The target is an ECF subfamily RNA polymerase sigma-70 factor from Streptomycetaceae.

Target sequence: MAASAPPRWDRKMQQRLARGEEAALGELYDRYASLVHSLAHRVMDDEEAAAQITREVFGYIWENPDAYDPKQGSLRSWIAGLTQRQSVHRLRQSENRGAGSPEQVEDRVREASTAARADYIVTSMPEPLRQALDLAYRRRMDYREAAADLGVTEDEARRRLRLGLQLLSTAVQDSSPQGRSL

Starting nanobody, numbered sequentially along the chain: DVQLVESGGGLVNPGGSLRLSCAASGRTSSTAPMGWFRQAPGKEREFVVAISGRGSTKDAVSLEGRFTISRDNAKNTVYLQINSLRPEDTAVYYCASGIHFPYGGPISVEDADYWGQGTLVTVSS

All structures and binding changes here are computational predictions, and none has been measured.

## Candidate 1: S108R

S108R, in CDR3, is predicted to impair binding. The binder's serine makes no lasting contact with the target, and with arginine in its place the model cannot settle on a pose. No lost contact explains the result. The starting design remains the incumbent.

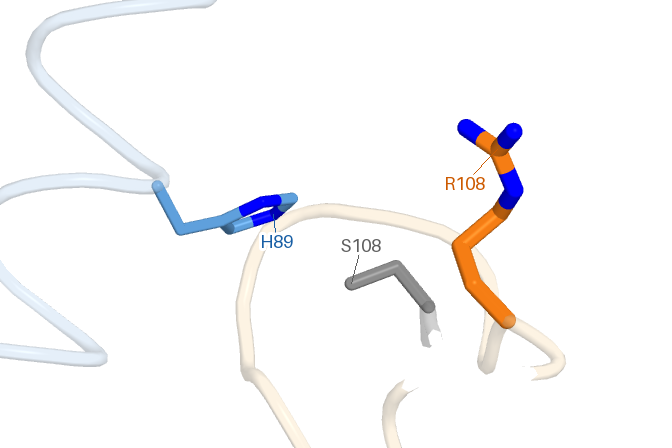
S108R near target H89, with the old side chain in gray, the new one in orange and target residues in blue. Each close-up shows one of several predicted models, with close polar atoms joined by dashes; a bond that most other predictions lack is treated as absent in the text.

## Candidate 2: S52Y and F101H

Combining S52Y in CDR2 with F101H in CDR3 brings a large predicted loss. In the incumbent, S52 hydrogen-bonds to target E63 and F101 rests against target Y60, while the variant has no reliable pose. Tyrosine may be too bulky for the first site, or histidine too polar for the second. Neither mutation is kept.

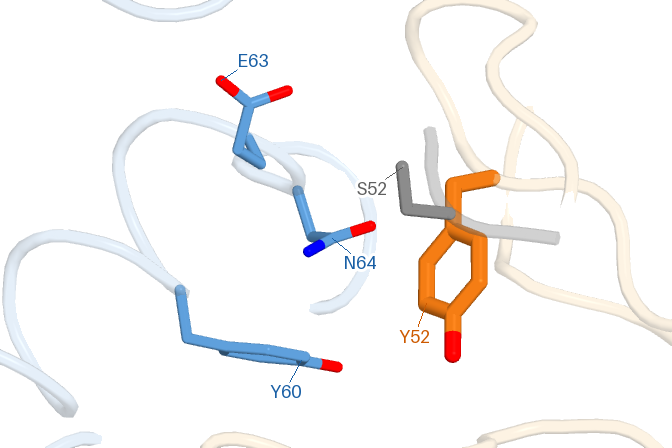
S52Y with target Y60, E63 and N64.

## Candidate 3: R54Y and Y114L

With R54Y in CDR2 and Y114L in CDR3, the predicted effect is strongly negative. Binder R54 hydrogen-bonds to the backbone of target L17, W62 and E63 and lies against the last two, whereas binder Y114 only grazes target D69 and Q72. The variant cannot be placed with confidence. Losing arginine's reach and hydrogen-bond donors is the likelier cause, though it is not isolated. The incumbent stays.

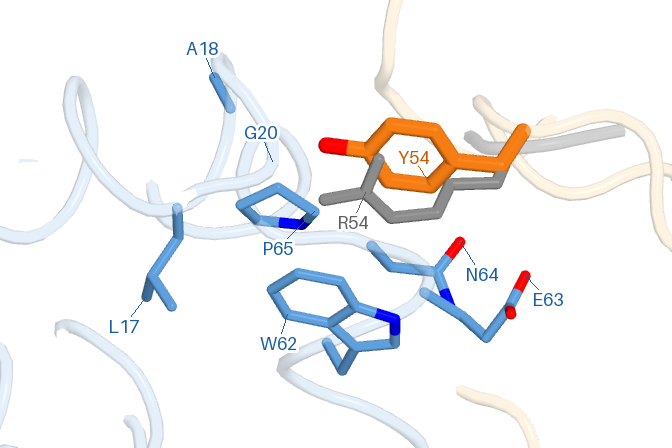
R54Y, overlaid on the incumbent's pose, with target L17, W62, E63 and their neighbors.

## Candidate 4: G104T and S108N

The CDR3 pair G104T and S108N makes a much poorer predicted binder. The backbone of binder G104 hydrogen-bonds to target Q93, and S108 has no regular partner. No dependable pose emerges for the variant. Glycine allows backbone angles and close approaches that a branched threonine may not, but S108N could also contribute. Both are dropped.

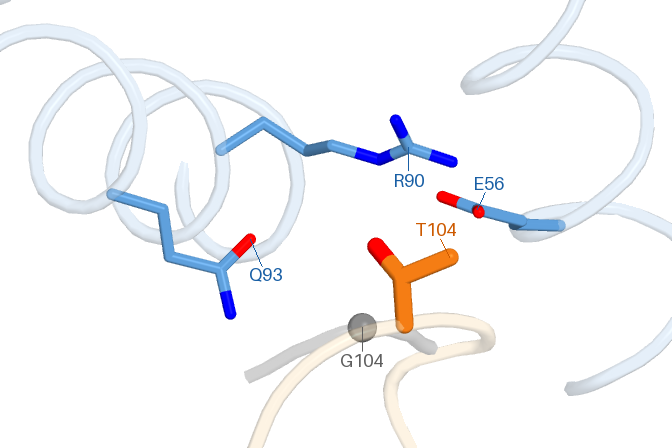
G104T with target E56, R90 and Q93.

## Candidate 5: S52E and G98N

Together, S52E in CDR2 and G98N in CDR3 are predicted to improve binding. Binder residue 52 trades its hydrogen bond to target E63 for a hydrogen bond and packing with target N64. Residue 98, previously without a stable contact, now sits against target A67 and hydrogen-bonds to its backbone.

These additions seem to outweigh two costs: E52 brings a negative charge close to target E63, and binder S56 loses its hydrogen bond to that residue. The credit cannot be divided, and both mutations enter the new incumbent.

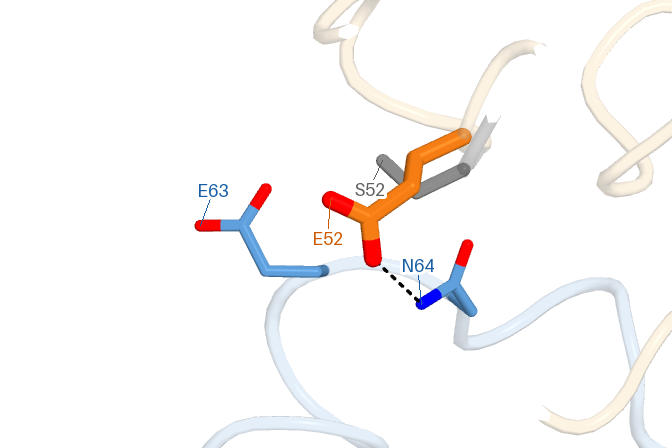
S52E with target E63 and N64.

## Candidate 6: P33Y and S56P

P33Y in CDR1 plus S56P in CDR2 gives a large predicted loss. Binder P33 nestles against target N64 and A67, while S56 by now only brushes target E63. The variant's pose is uncertain. Tyrosine could crowd a site that fits proline, and a new proline could distort CDR2. The incumbent is unchanged.

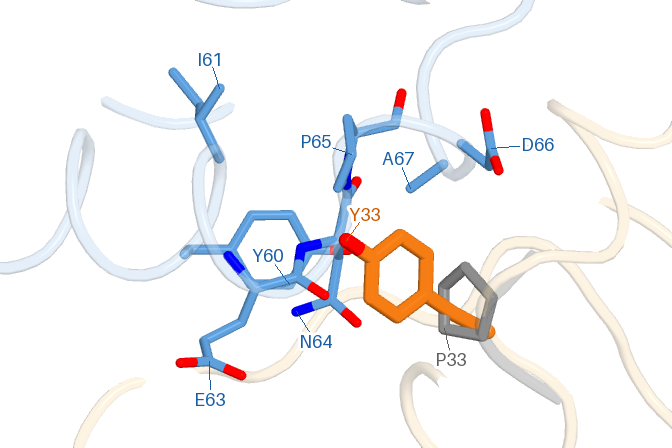
P33Y, overlaid on the incumbent's pose, with target Y60, N64, A67 and nearby residues.

## Candidate 7: P33F and Y103H

The pairing of P33F in CDR1 and Y103H in CDR3 is predicted to impair binding severely. Besides replacing the proline at target N64 and A67, it alters binder Y103, which packs against target E56 and Q86 and hydrogen-bonds through its backbone to Q86 and H89. No trustworthy pose results. A second aromatic ring at 33 in a losing variant suggests limited room, although histidine's smaller surface at 103 may matter too. Neither is carried forward.

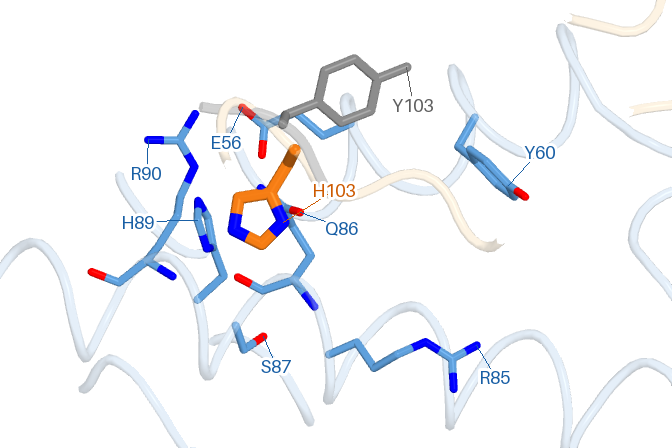
Y103H, overlaid on the incumbent's pose, with target E56, Y60, Q86, H89 and their neighbors.

## Candidate 8: G105K

For G105K in CDR3, the predicted effect is negative. The glycine's backbone hydrogen-bonds to target H89, while the lysine only leans against that residue. Packing appears to be a poor exchange for the bond, perhaps because a side chain here shifts the loop. G105 stays.

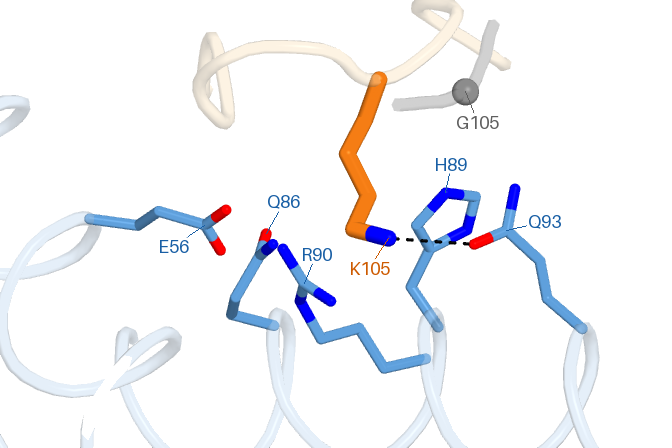
G105K with target E56, Q86, H89, R90 and Q93.

## Candidate 9: T31I

T31I in CDR1 produces a far poorer predicted binder. The threonine hydrogen-bonds to target D66, and with isoleucine the model finds no convincing pose. Both side chains branch near the backbone, but isoleucine is larger and has no hydroxyl to offer an aspartate. As this is the only mutation, it suggests that a small polar residue matters here. The incumbent keeps T31.

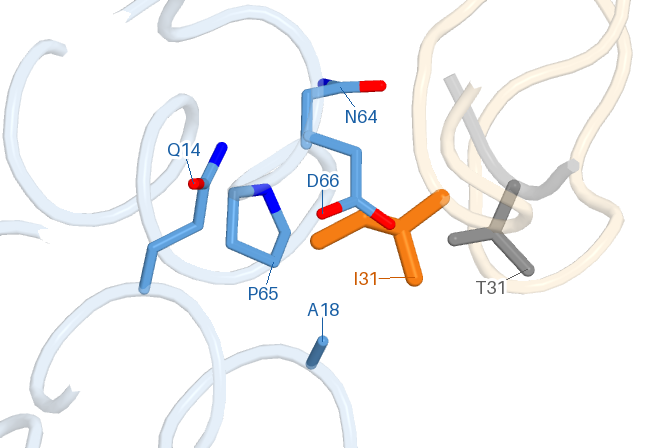
T31I, overlaid on the incumbent's pose, with target D66 and nearby N64 and P65.

## Candidate 10: E52Q

E52Q in CDR2 leaves predicted binding about the same. Glutamine keeps the hydrogen bond to target N64, packs against target E63 instead of N64, and removes the pairing of like charges. Binder H100 also gains a hydrogen bond to target Q86. The repulsion therefore seems to cost little, and the shared bond to N64 may count for more than charge. E52 is retained.

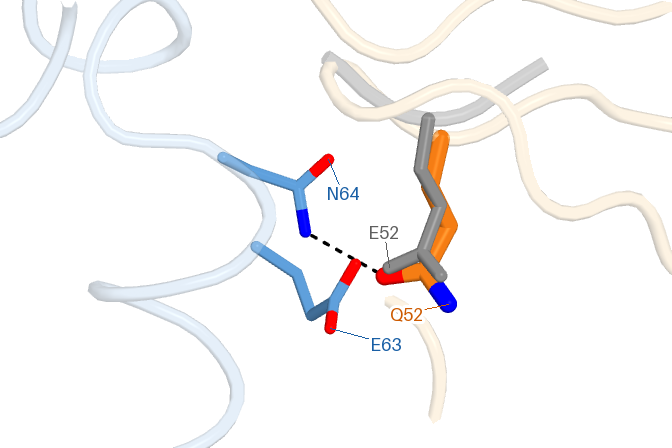
E52Q with target E63 and N64.

## Candidate 11: R27G and R54H

A large predicted loss follows from R27G in CDR1 with R54H in CDR2. Binder R27 lies against target K71, and R54 still bonds to the backbone of target L17, W62 and E63. The variant lacks a well-defined pose. Like tyrosine, histidine probably cannot reproduce arginine's bonds at 54, but removing the side chain at 27 may share the blame. Both arginines stay.

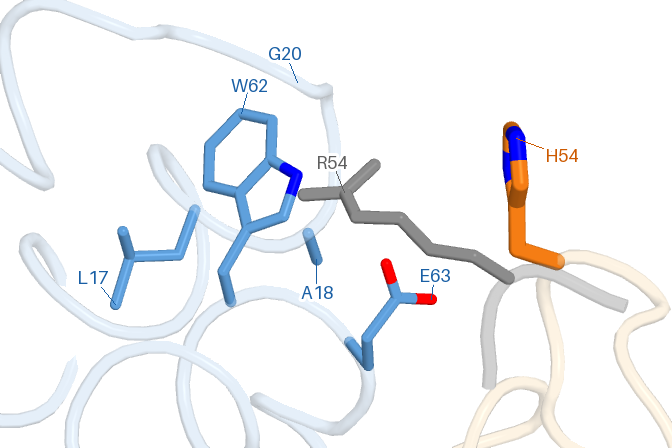
R54H, overlaid on the incumbent's pose, with target L17, A18, G20, W62 and E63.

## Candidate 12: P33N and G104N

P33N in CDR1 and G104N in CDR3 have a strongly negative predicted effect. The incumbent's P33 contacts target N64 and A67, and its G104 backbone bonds to target H89 and Q93. The variant's placement is unresolved. Asparagine is fairly small, so bulk may not be the whole story at 33, and proline's rigidity could matter. Alternatively, position 104 may tolerate no side chain. The pair is discarded.

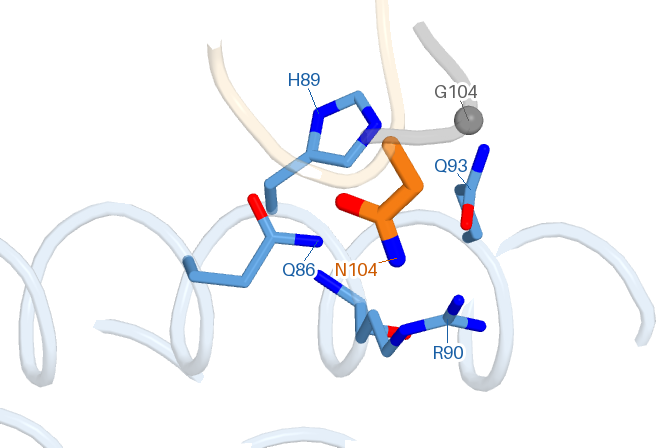
G104N, overlaid on the incumbent's pose, with target Q86, H89, R90 and Q93.

## Candidate 13: G53K and I99Y

With G53K in CDR2 and I99Y in CDR3, the nanobody is a much poorer predicted binder. Both original residues bond through their backbones, G53 to target E63 and N64, and I99 to target Y60. The model cannot position the variant reliably. Such bonds need a close approach, which either larger side chain could obstruct. The incumbent stands.

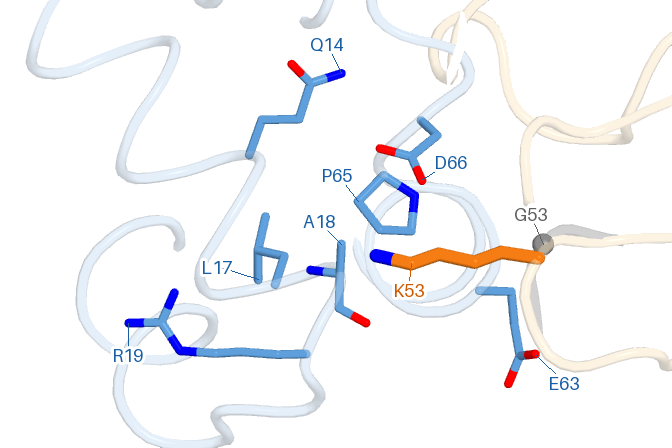
G53K, overlaid on the incumbent's pose, with target L17, A18, E63, P65 and their neighbors.

## Candidate 14: I99V and E110Y

I99V and E110Y, both in CDR3, are together predicted to impair binding. Valine preserves the backbone hydrogen bond to target Y60. Binder E110 has no persistent contact, and the tyrosine replacing it reaches target P177 and Q178, near the end of the chain. With a bond kept and packing added, the contacts do not explain the loss. The pair is not adopted.

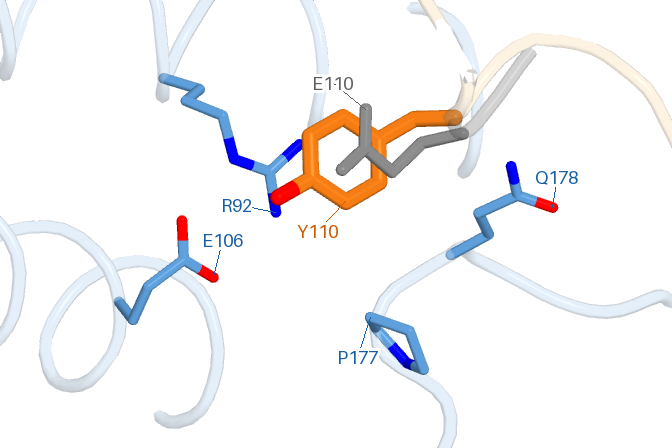
E110Y, with the old binder overlaid on the new pose, and target R92, E106, P177 and Q178.

## Candidate 15: S29F and S108R

S29F in CDR1 with S108R in CDR3 yields a predicted gain. Locally, neither looks helpful: binder residue 29 gives up its hydrogen bond and nearly all its packing with target D66, and R108 sits near the like charge of target R92. Binder Y103 also loses its backbone bond to target Q86.

However, binder R27 now hydrogen-bonds to the backbone of target D66 and Y68 and packs against D69, so a rearranged CDR1 may be responsible. S108R alone gave a predicted loss in the starting design, which points toward S29F, but the background has changed since then. Both mutations join the incumbent.

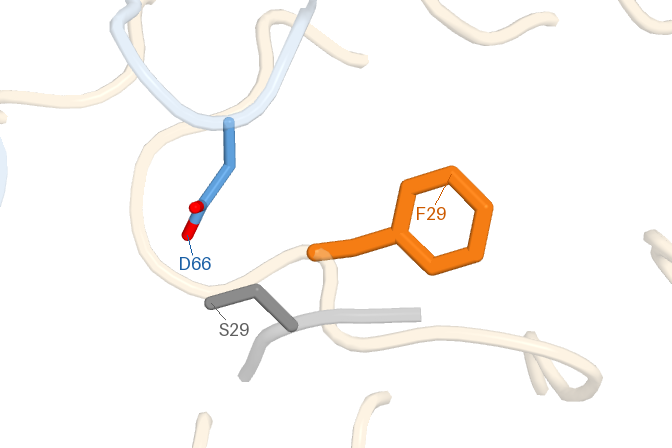
S29F with target D66.

## Candidate 16: I99V

On its own, I99V in CDR3 is predicted to improve binding. The backbone bond to target Y60 persists, and the new contacts appear elsewhere: binder E52 packs against target N64, while H100 and the backbone of P102 hydrogen-bond to target Q86. Removing one carbon may let the loop settle more favorably. This casts suspicion on E110Y in candidate 14, although that candidate had a different parent. V99 is kept.

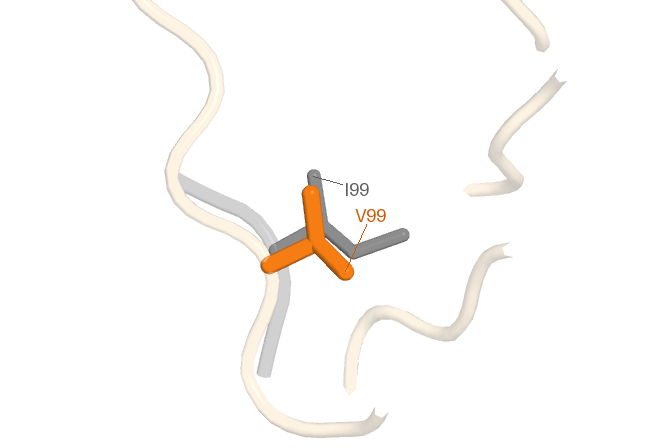
I99V, with no target residue close enough to be drawn.

## The resulting design

The best design overall is candidate 16, which carries S29F, S52E, G98N, I99V and S108R. It is a far better predicted binder than the start, and its interface is modelled with confidence.

Final sequence: DVQLVESGGGLVNPGGSLRLSCAASGRTFSTAPMGWFRQAPGKEREFVVAIEGRGSTKDAVSLEGRFTISRDNAKNTVYLQINSLRPEDTAVYYCASNVHFPYGGPIRVEDADYWGQGTLVTVSS

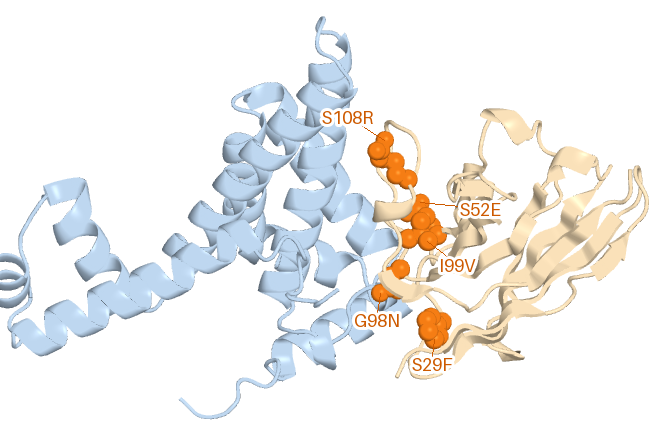
The whole final complex, with the target in pale blue, the binder in pale orange and side chains that differ from the start as orange spheres.

## What the target wants

The predictions favor hydrogen bonding along the target's stretch from Y60 to D69, much of it involving backbone atoms. A small polar residue suits binder position 31, where threonine bonds to target D66. Glutamate and glutamine at 52 both reach target N64, and asparagine at 98 bonds to the backbone of target A67. Arginine's length and donors appear useful at 54, facing target L17, W62 and E63, and at 27, which ends up in a salt bridge with target D69. Compact P33 and G53 fit close against this stretch.

CDR3 spans target Y60 and the helix from R85 to Q93. Here the predictions favor valine over isoleucine at 99, and glycine over lysine at 105. The best design retains aromatic F101 and Y103 against target Y60, G104 bonded to target Q93, and H100 and P102 bonded to target Q86. Its acidic D113, never varied, forms salt bridges with target R85 and R180.

The models argue against a hydrophobic replacement for T31 and against bulk where the binder's backbone meets the target. Every candidate altering P33, G53, R54 or G104 suffers a large predicted loss, though always with a second mutation present. Nearby like charges, as at binder 52 and 108, can be tolerated, and added packing alone does not ensure a predicted gain.